Side-chain changes in a minibinder against a Haloferacaceae metal-binding protein

The starting design was a helical minibinder of 85 residues, modelled against the helices of a metal-binding protein from Haloferacaceae.

Target sequence: MKKNELVHYHALLKQVSTDFVERGIVTREEFAEYEELGISPVALRASRDQHEEAVLLLSEILSVAAGREAEERASEEPTAGESPSTDEHALTTW

Starting binder sequence: SVPKILSKAFLNMINDKKDDKEGFKRALGGFLYNEIVELAEKLKAGGLSAEERREIKRDLRIARALFAVLKALYEYYAERQAANQ

In silico complex, binder last:
């Protein structure tokens, strides 16, 4: 994956992370892990590998946070509580 | 570019444009899911140098992480809109 592609994904994921922090979905401690990288999506000096590291970290933070929200919502609505799988079976449903 | 298309579709989706939810889902499947399948097939086919295999595995890890997170975000925003109806 090329640097310019990673920069675009990095910027998108940071924007969503900021929204999730404001909503209380991502904790300030989780977001601080990202901030400690010191890698801005608009930093001209950041390398491809630095943007990749930021993208992978934000992807993990947001996946975990969204998963927490889905589990909390399933618990509040006592329907058949089958959690969707996030493994290879989840990929085949697209 | 693919990231620009996905970003635009995602931003339109979170601004409650219902038609763009299907567009985002199709773009995610048509770009990232297909990229994952193509990279996995290259690894299975063989005939790659150690360097080529490392690079494909690296790209595959990134593509899988992005597909998983963007799918989870789609589900989050779609669920919240349904709850507000």
């Amino acid at each position: 994956m090329k640097k310019n592609e990673l920069v675009h994904y990095h910027a998108l994921l940071k924007q969503v992370s900021t929204d999730f922090v404001e909503r209380g979905i991502v904790t300030r401690e989780e977001f601080a892990e990202y901030e400690e990288l010191g890698i801005s999506p608009v930093a001209l000096r950041a390398s491809r590998d630095q943007h990749e590291e930021a993208v992978l970290l934000l992807s993990e933070i947001l996946s975990v946070a969204a998963g927490r929200e889905a589990e909390e919502r399933a618990s509040e609505e006592p329907t058949a509580g089958e959690s969707p799988s996030t493994d290879e079976h989840a990929l085949t449903t697209w | 570019s693919v990231p620009k298309i996905l970003s635009k579709a995602f931003l339109n989706m979170i601004n409650d444009k219902k038609d763009d939810k299907e567009g985002f889902k199709r773009a995610l499947g048509g770009f990232l899911y297909n990229e994952i399948v193509e990279l996995a097939e290259k690894l299975k086919a063989g005939g790659l140098s150690a360097e080529e295999r490392r690079e494909i595995k690296r790209d595959l890890r990134i593509a899988r992480a992005l597909f998983a997170v963007l799918k989870a975000l789609y589900e989050y925003y779609a669920e919240r809109q349904a709850a507000n109806q």

The binder's third helix supplied most of the interface. Its I62, L66, V69 and L73 lay along a largely hydrophobic target surface, with salt bridges at both ends. The first helix rested on target H8, Y9, L12 and V16, and several residues met the target's tail around W94. All structures and outcomes were computed rather than measured, each effect coming from a comparison of predicted interfaces. Every variant was made from the best design so far, the incumbent, and all changes were to the binder.

1. P3E replaced a proline lying against target E5, H8 and Y9, and Y77L a tyrosine that touched target F20 and hydrogen-bonded to D19. Predicted binding weakened relative to the incumbent. The glutamate sat near the like charge of target E5, and the leucine found no steady partner. Either might have mattered in this setting, but their effects were not separated.

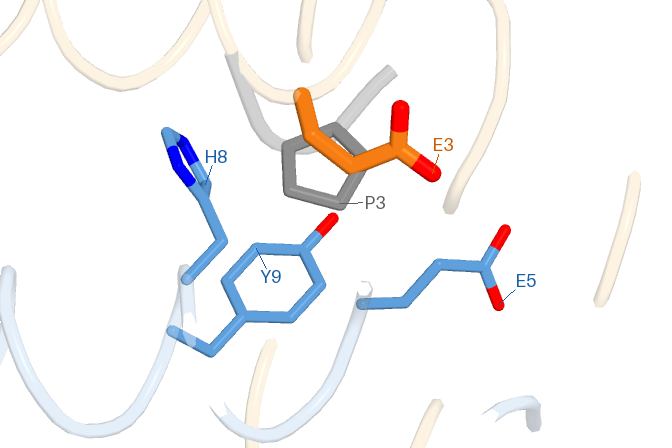
P3E beside target E5, H8 and Y9, with the old side chain gray, the new one orange and target residues blue. Dashes in these pictures mark polar contacts in a single prediction; only those that persist from model to model count as bonds in the text.

2. L32I altered a residue that grazed target Y9, while D59A removed a salt bridge to target R48 and a hydrogen bond to the M1 backbone. In the model, this variant looked like a far worse binder. The isoleucine remained marginal and the alanine held no contact, so the missing carboxylate was the likelier cause.

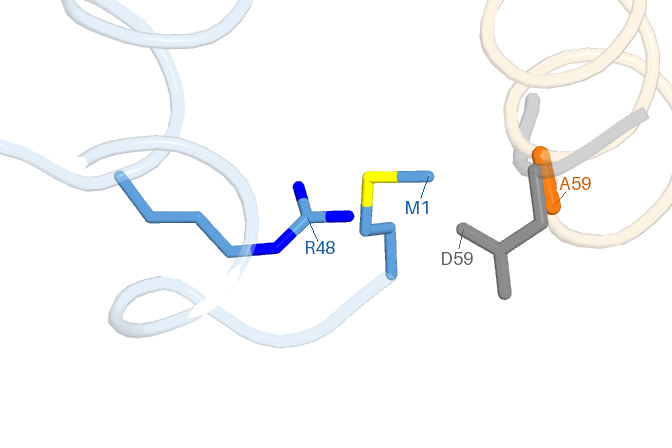
D59A with target M1 and R48.

3. A65V and A72E enlarged alanines that skimmed target L56 and A66, respectively, and Y76F altered a ring resting on target F20, I25 and E69. The predicted grip was no tighter or looser than before. The valine met target L56, the glutamate hydrogen-bonded to S63, and the phenylalanine kept F20 and I25 but lost E69. Gains and losses may have cancelled.

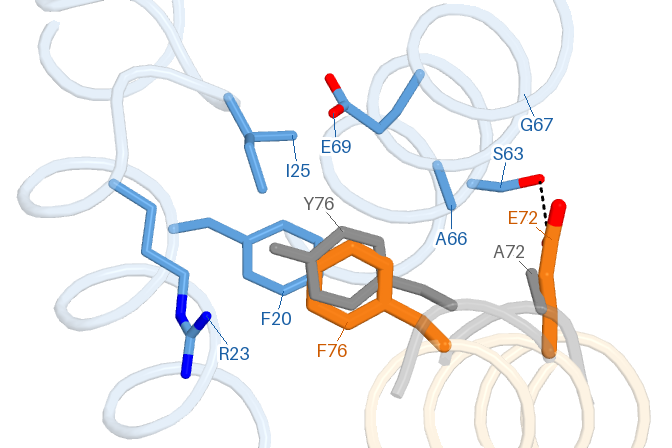
Y76F and A72E with target F20, I25, S63, A66 and E69.

4. K4R and K71R replaced lysines touching target H8 and W94, respectively, and L73F a leucine set among target V16, F20 and L62. Computed binding weakened greatly. The binder could not be placed reliably, leaving no contacts to interpret, although crowding by the larger ring at position 73 was plausible.

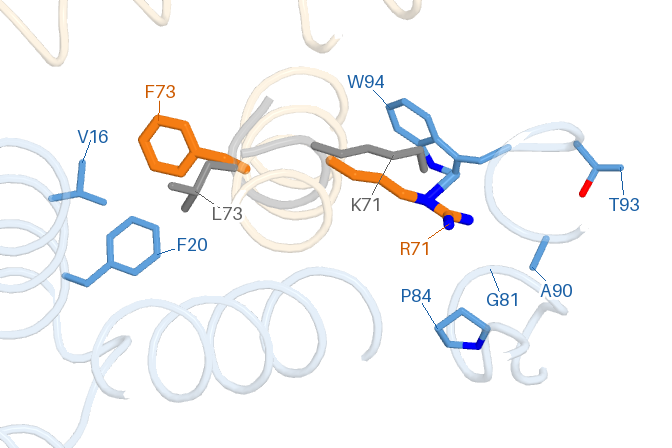
L73F and K71R with target residues including V16, F20 and W94.

5. K4F changed the lysine on target H8, and L70Y a leucine that scarcely reached target Y9 and L12. The variant was predicted to be a worse binder than the incumbent. The phenylalanine retained target H8 and the tyrosine settled against Y9 and L12, so the contacts did not explain the decline.

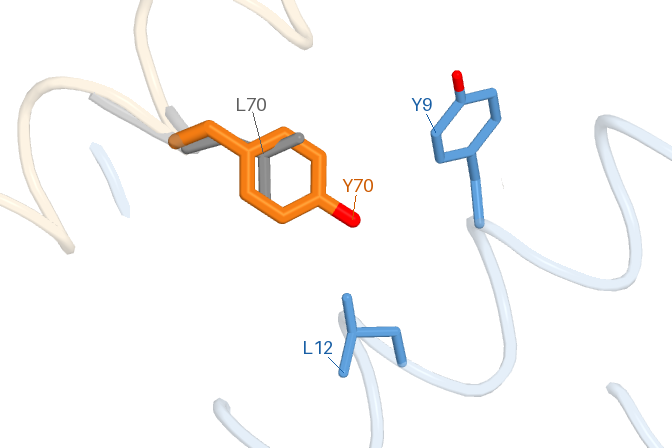
L70Y with target Y9 and L12.

6. F10V, F67V and Y76E removed three rings: the first from target L12 and V16, the second from L91 and W94, and the third from F20, I25 and E69. The modelled grip was far looser, and no dependable arrangement emerged. Lost hydrophobic surface, or a new acid near target E69, could have been responsible.

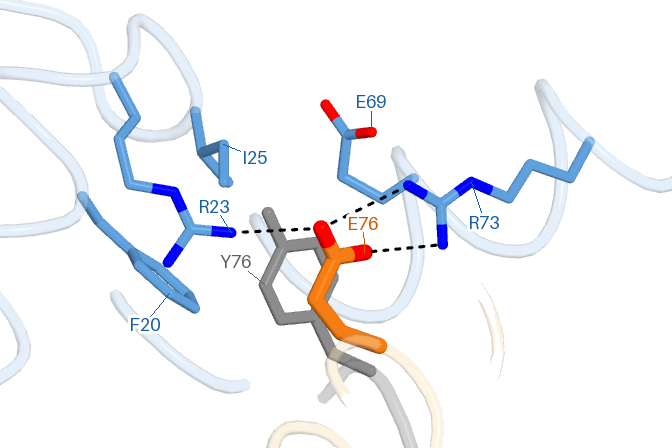
Y76E with target F20, I25 and E69.

7. V2I changed a residue at the fringe of target Y9, and R58K an arginine salt-bridged to target D49 and E52. Predicted binding weakened. The isoleucine stayed peripheral, while the lysine lost both bridges yet remained near the positive target R48. Arginine's broad guanidinium group probably spanned the two acids in a way lysine could not.

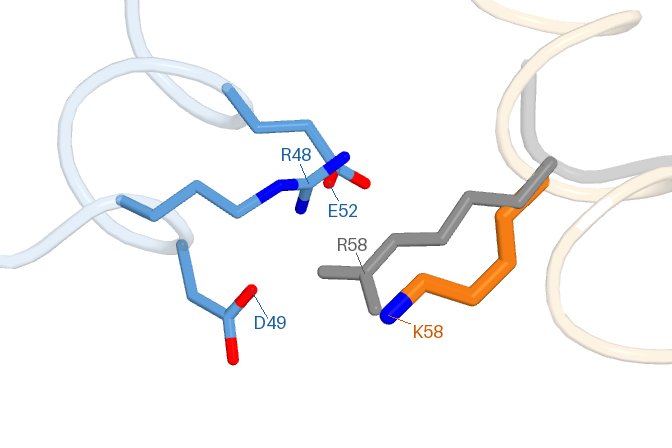
R58K with target R48, D49 and E52.

8. K4P replaced the lysine beside target H8, and L66W a leucine nestled against target M1, Y9 and V55. The prediction showed a far worse binder with no trustworthy placement. Tryptophan may have overfilled the site, or proline may have disturbed the first helix.

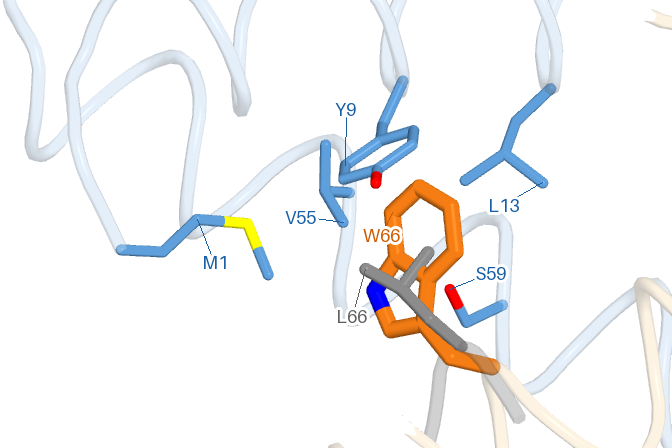
L66W with target M1, Y9 and V55.

9. K25Y and K71T replaced two lysines that leaned on target W94. The expected grip was about as tight as before. The binder shifted, bringing the tyrosine onto target L12 and leaving the threonine without a steady partner, which suggested that these tail contacts were dispensable.

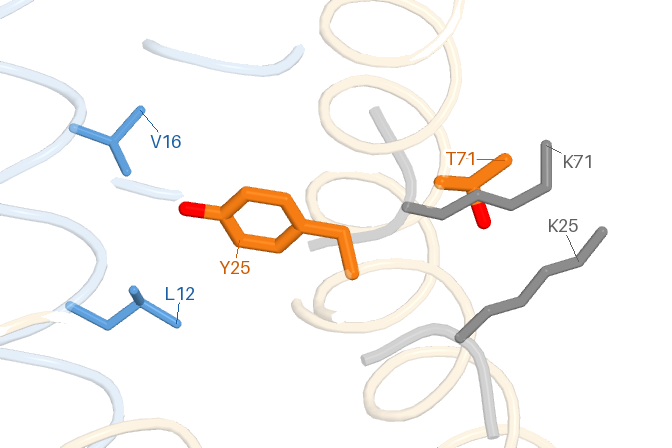
K25Y and K71T with target L12 and V16, the old binder superimposed on the new pose.

10. P3E changed the proline on target E5, H8 and Y9, L11V a leucine grazing target L12 and Q15, and I62L an isoleucine on target M1, L6 and E52. Predicted binding improved, and all three changes were carried forward. Binder L62 kept its predecessor's partners and added target V55 and L56, while binder I14 engaged target Q15, V16 and D19. With the glutamate near target E5 and the valine marginal, better packing at position 62 was a plausible but unisolated cause.

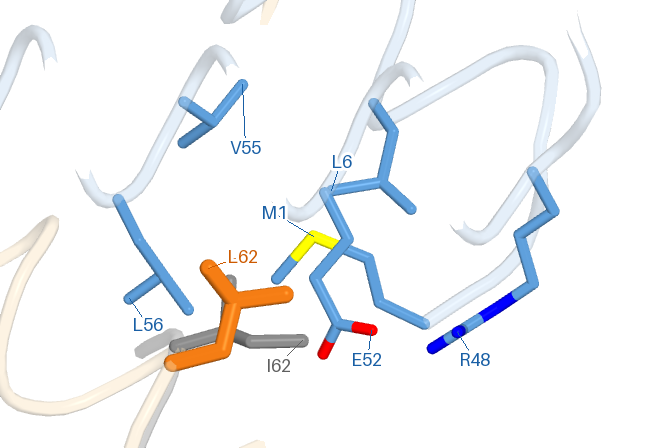
I62L with target M1, L6, E52, V55 and L56.

11. A72N replaced the alanine skimming target A66, and L73I the leucine on target V16, F20 and L62. In the model, this looked like a worse binder than the new incumbent. The asparagine only brushed target S63 and A66, and the isoleucine lost target L62. That loss may have contributed in combination with asparagine, which favors helices less than alanine does.

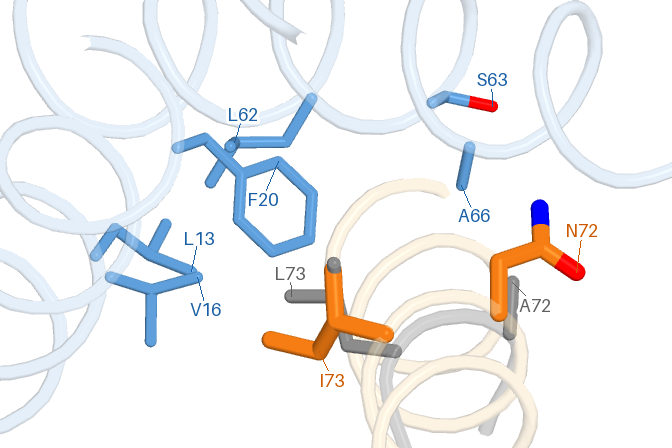
L73I and A72N with target V16, F20, L62, S63 and A66.

12. F10I replaced the ring on target L12 and V16, and D59E lengthened the acid that engaged target R48 and the M1 backbone. The predicted grip was tighter, and this variant became the incumbent. The glutamate preserved both polar links and also lay against target M1, though still near the like-charged E52. The isoleucine kept only target L12, and binder S7 gained a hydrogen bond to target H8. Either longer reach or a resettled first helix might have helped.

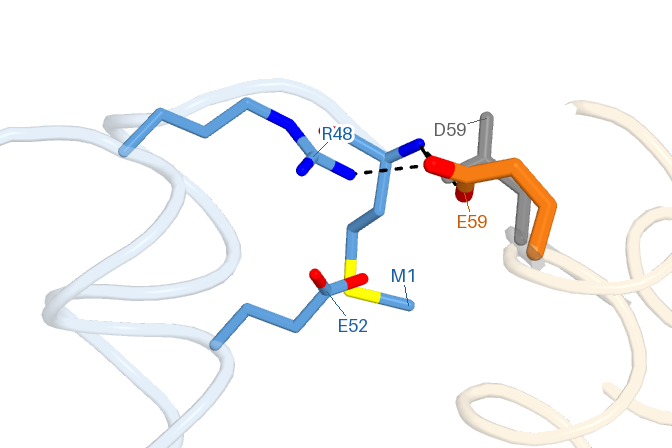
D59E with target M1, R48 and E52.

13. K4M replaced a lysine now only brushing target H8, and A63H an alanine with no steady target contact. Computed binding was essentially unchanged relative to the incumbent. Methionine met target H8 and histidine met M1, but binder F31 lost target M1 and Y9, perhaps offsetting those gains.

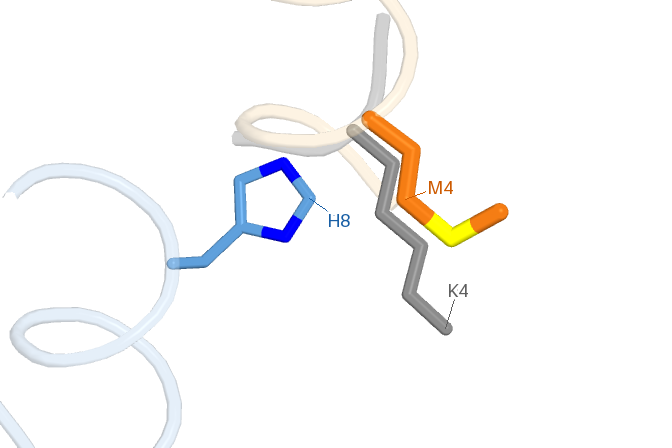
K4M with target H8.

14. V11I enlarged a valine grazing target L12 and Q15, and Y77L removed a tyrosine that covered target V16 and F20 and hydrogen-bonded to D19. The modelled variant seemed neither a better nor a worse binder. Isoleucine closed on target L12 and Q15, whereas leucine hardly reached F20. The tyrosine was apparently expendable here, or the isoleucine compensated.

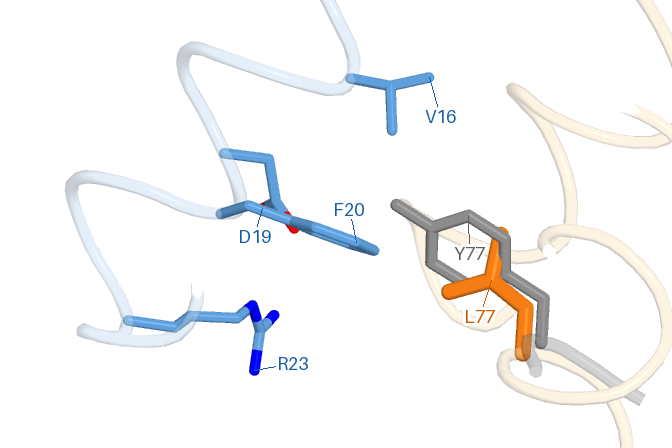
Y77L with target V16, D19 and F20.

15. L6I altered a leucine skimming target Y9, G29D a glycine without a steady partner, and L73I the leucine on target V16, F20 and L62. The predicted grip stayed about the same. Binder I6 and D29 made only glancing contacts, and I73 retained just target V16. Isoleucine thus appeared tolerable in this company, although the contacts did not show why.

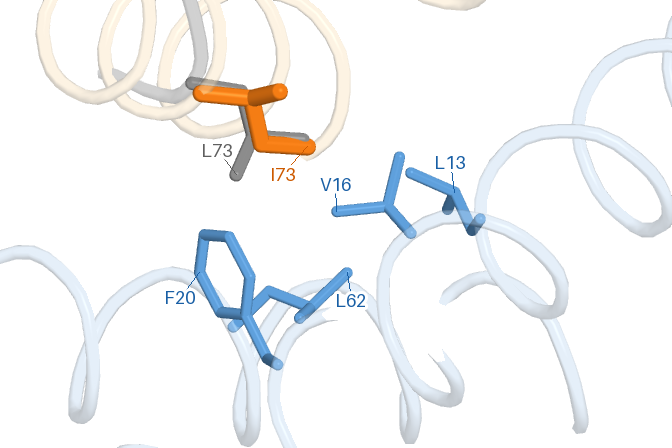
L73I with target V16, F20 and L62.

16. G29D again replaced the unengaged glycine, and V69A shortened a valine on target S59 and L62. Predicted binding was about unchanged. The aspartate grazed target W94, while the alanine kept S59, lost L62 and formed a backbone hydrogen bond to S63, possibly balancing the lost packing.

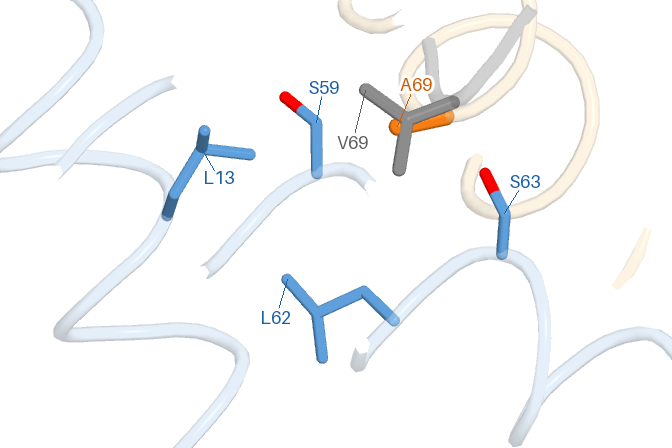
V69A with target S59, L62 and S63.

17. L73W, Y76H and Y77H changed three residues around target F20, which between them also contacted target V16, D19, I25, L62 and E69. The variant was predicted to be a far worse binder. Tryptophan hydrogen-bonded to target D19 but lost L62, both histidines left F20, and binder S7 lost its bond to target H8. Added bulk and polarity probably disrupted this hydrophobic cluster.

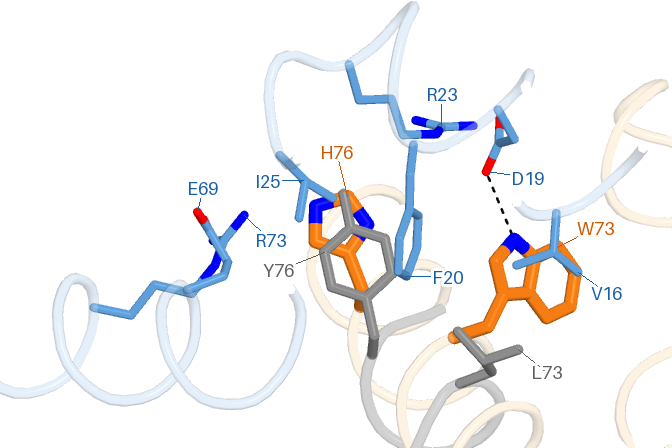
Y76H and L73W with target V16, D19, F20, R23 and I25.

The best design was variant 12, which carried P3E, F10I, L11V, D59E and I62L. It was predicted to bind far better than the starting design, with a confidently modelled interface.

Final binder sequence: SVEKILSKAIVNMINDKKDDKEGFKRALGGFLYNEIVELAEKLKAGGLSAEERREIKRELRLARALFAVLKALYEYYAERQAANQ

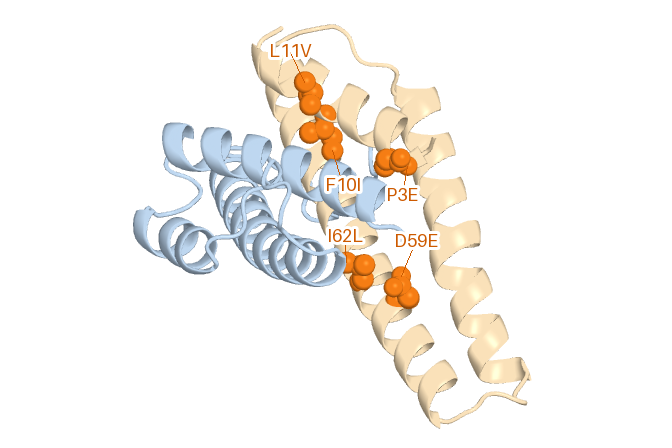
The final complex, with the target pale blue, the binder pale orange and side chains that differ from the start as orange spheres.

Overall, the predictions favored a third helix presenting medium-sized aliphatic side chains: leucines at 62 and 66 against the surface around target M1 and V55, and leucine at 73 against target V16, F20 and L62. At one end they favored arginine at 58 for target D49 and E52, and an acid at 59, glutamate in the best design, for target R48 and the M1 backbone. At the other, tyrosine or phenylalanine at 76 covered target F20 and I25. Binder S7, I10 and I14 added support along target H8, L12 and V16, while positions 29, 63 and 69 tolerated the changes tried.

The predictions disfavored variants that put large aromatics at 66 or 73, lysine at 58, alanine at 59, or glutamate or histidine at 76, and the best design held no steady contact with the target's tail. Because every variant combined changes, these preferences remained inferences.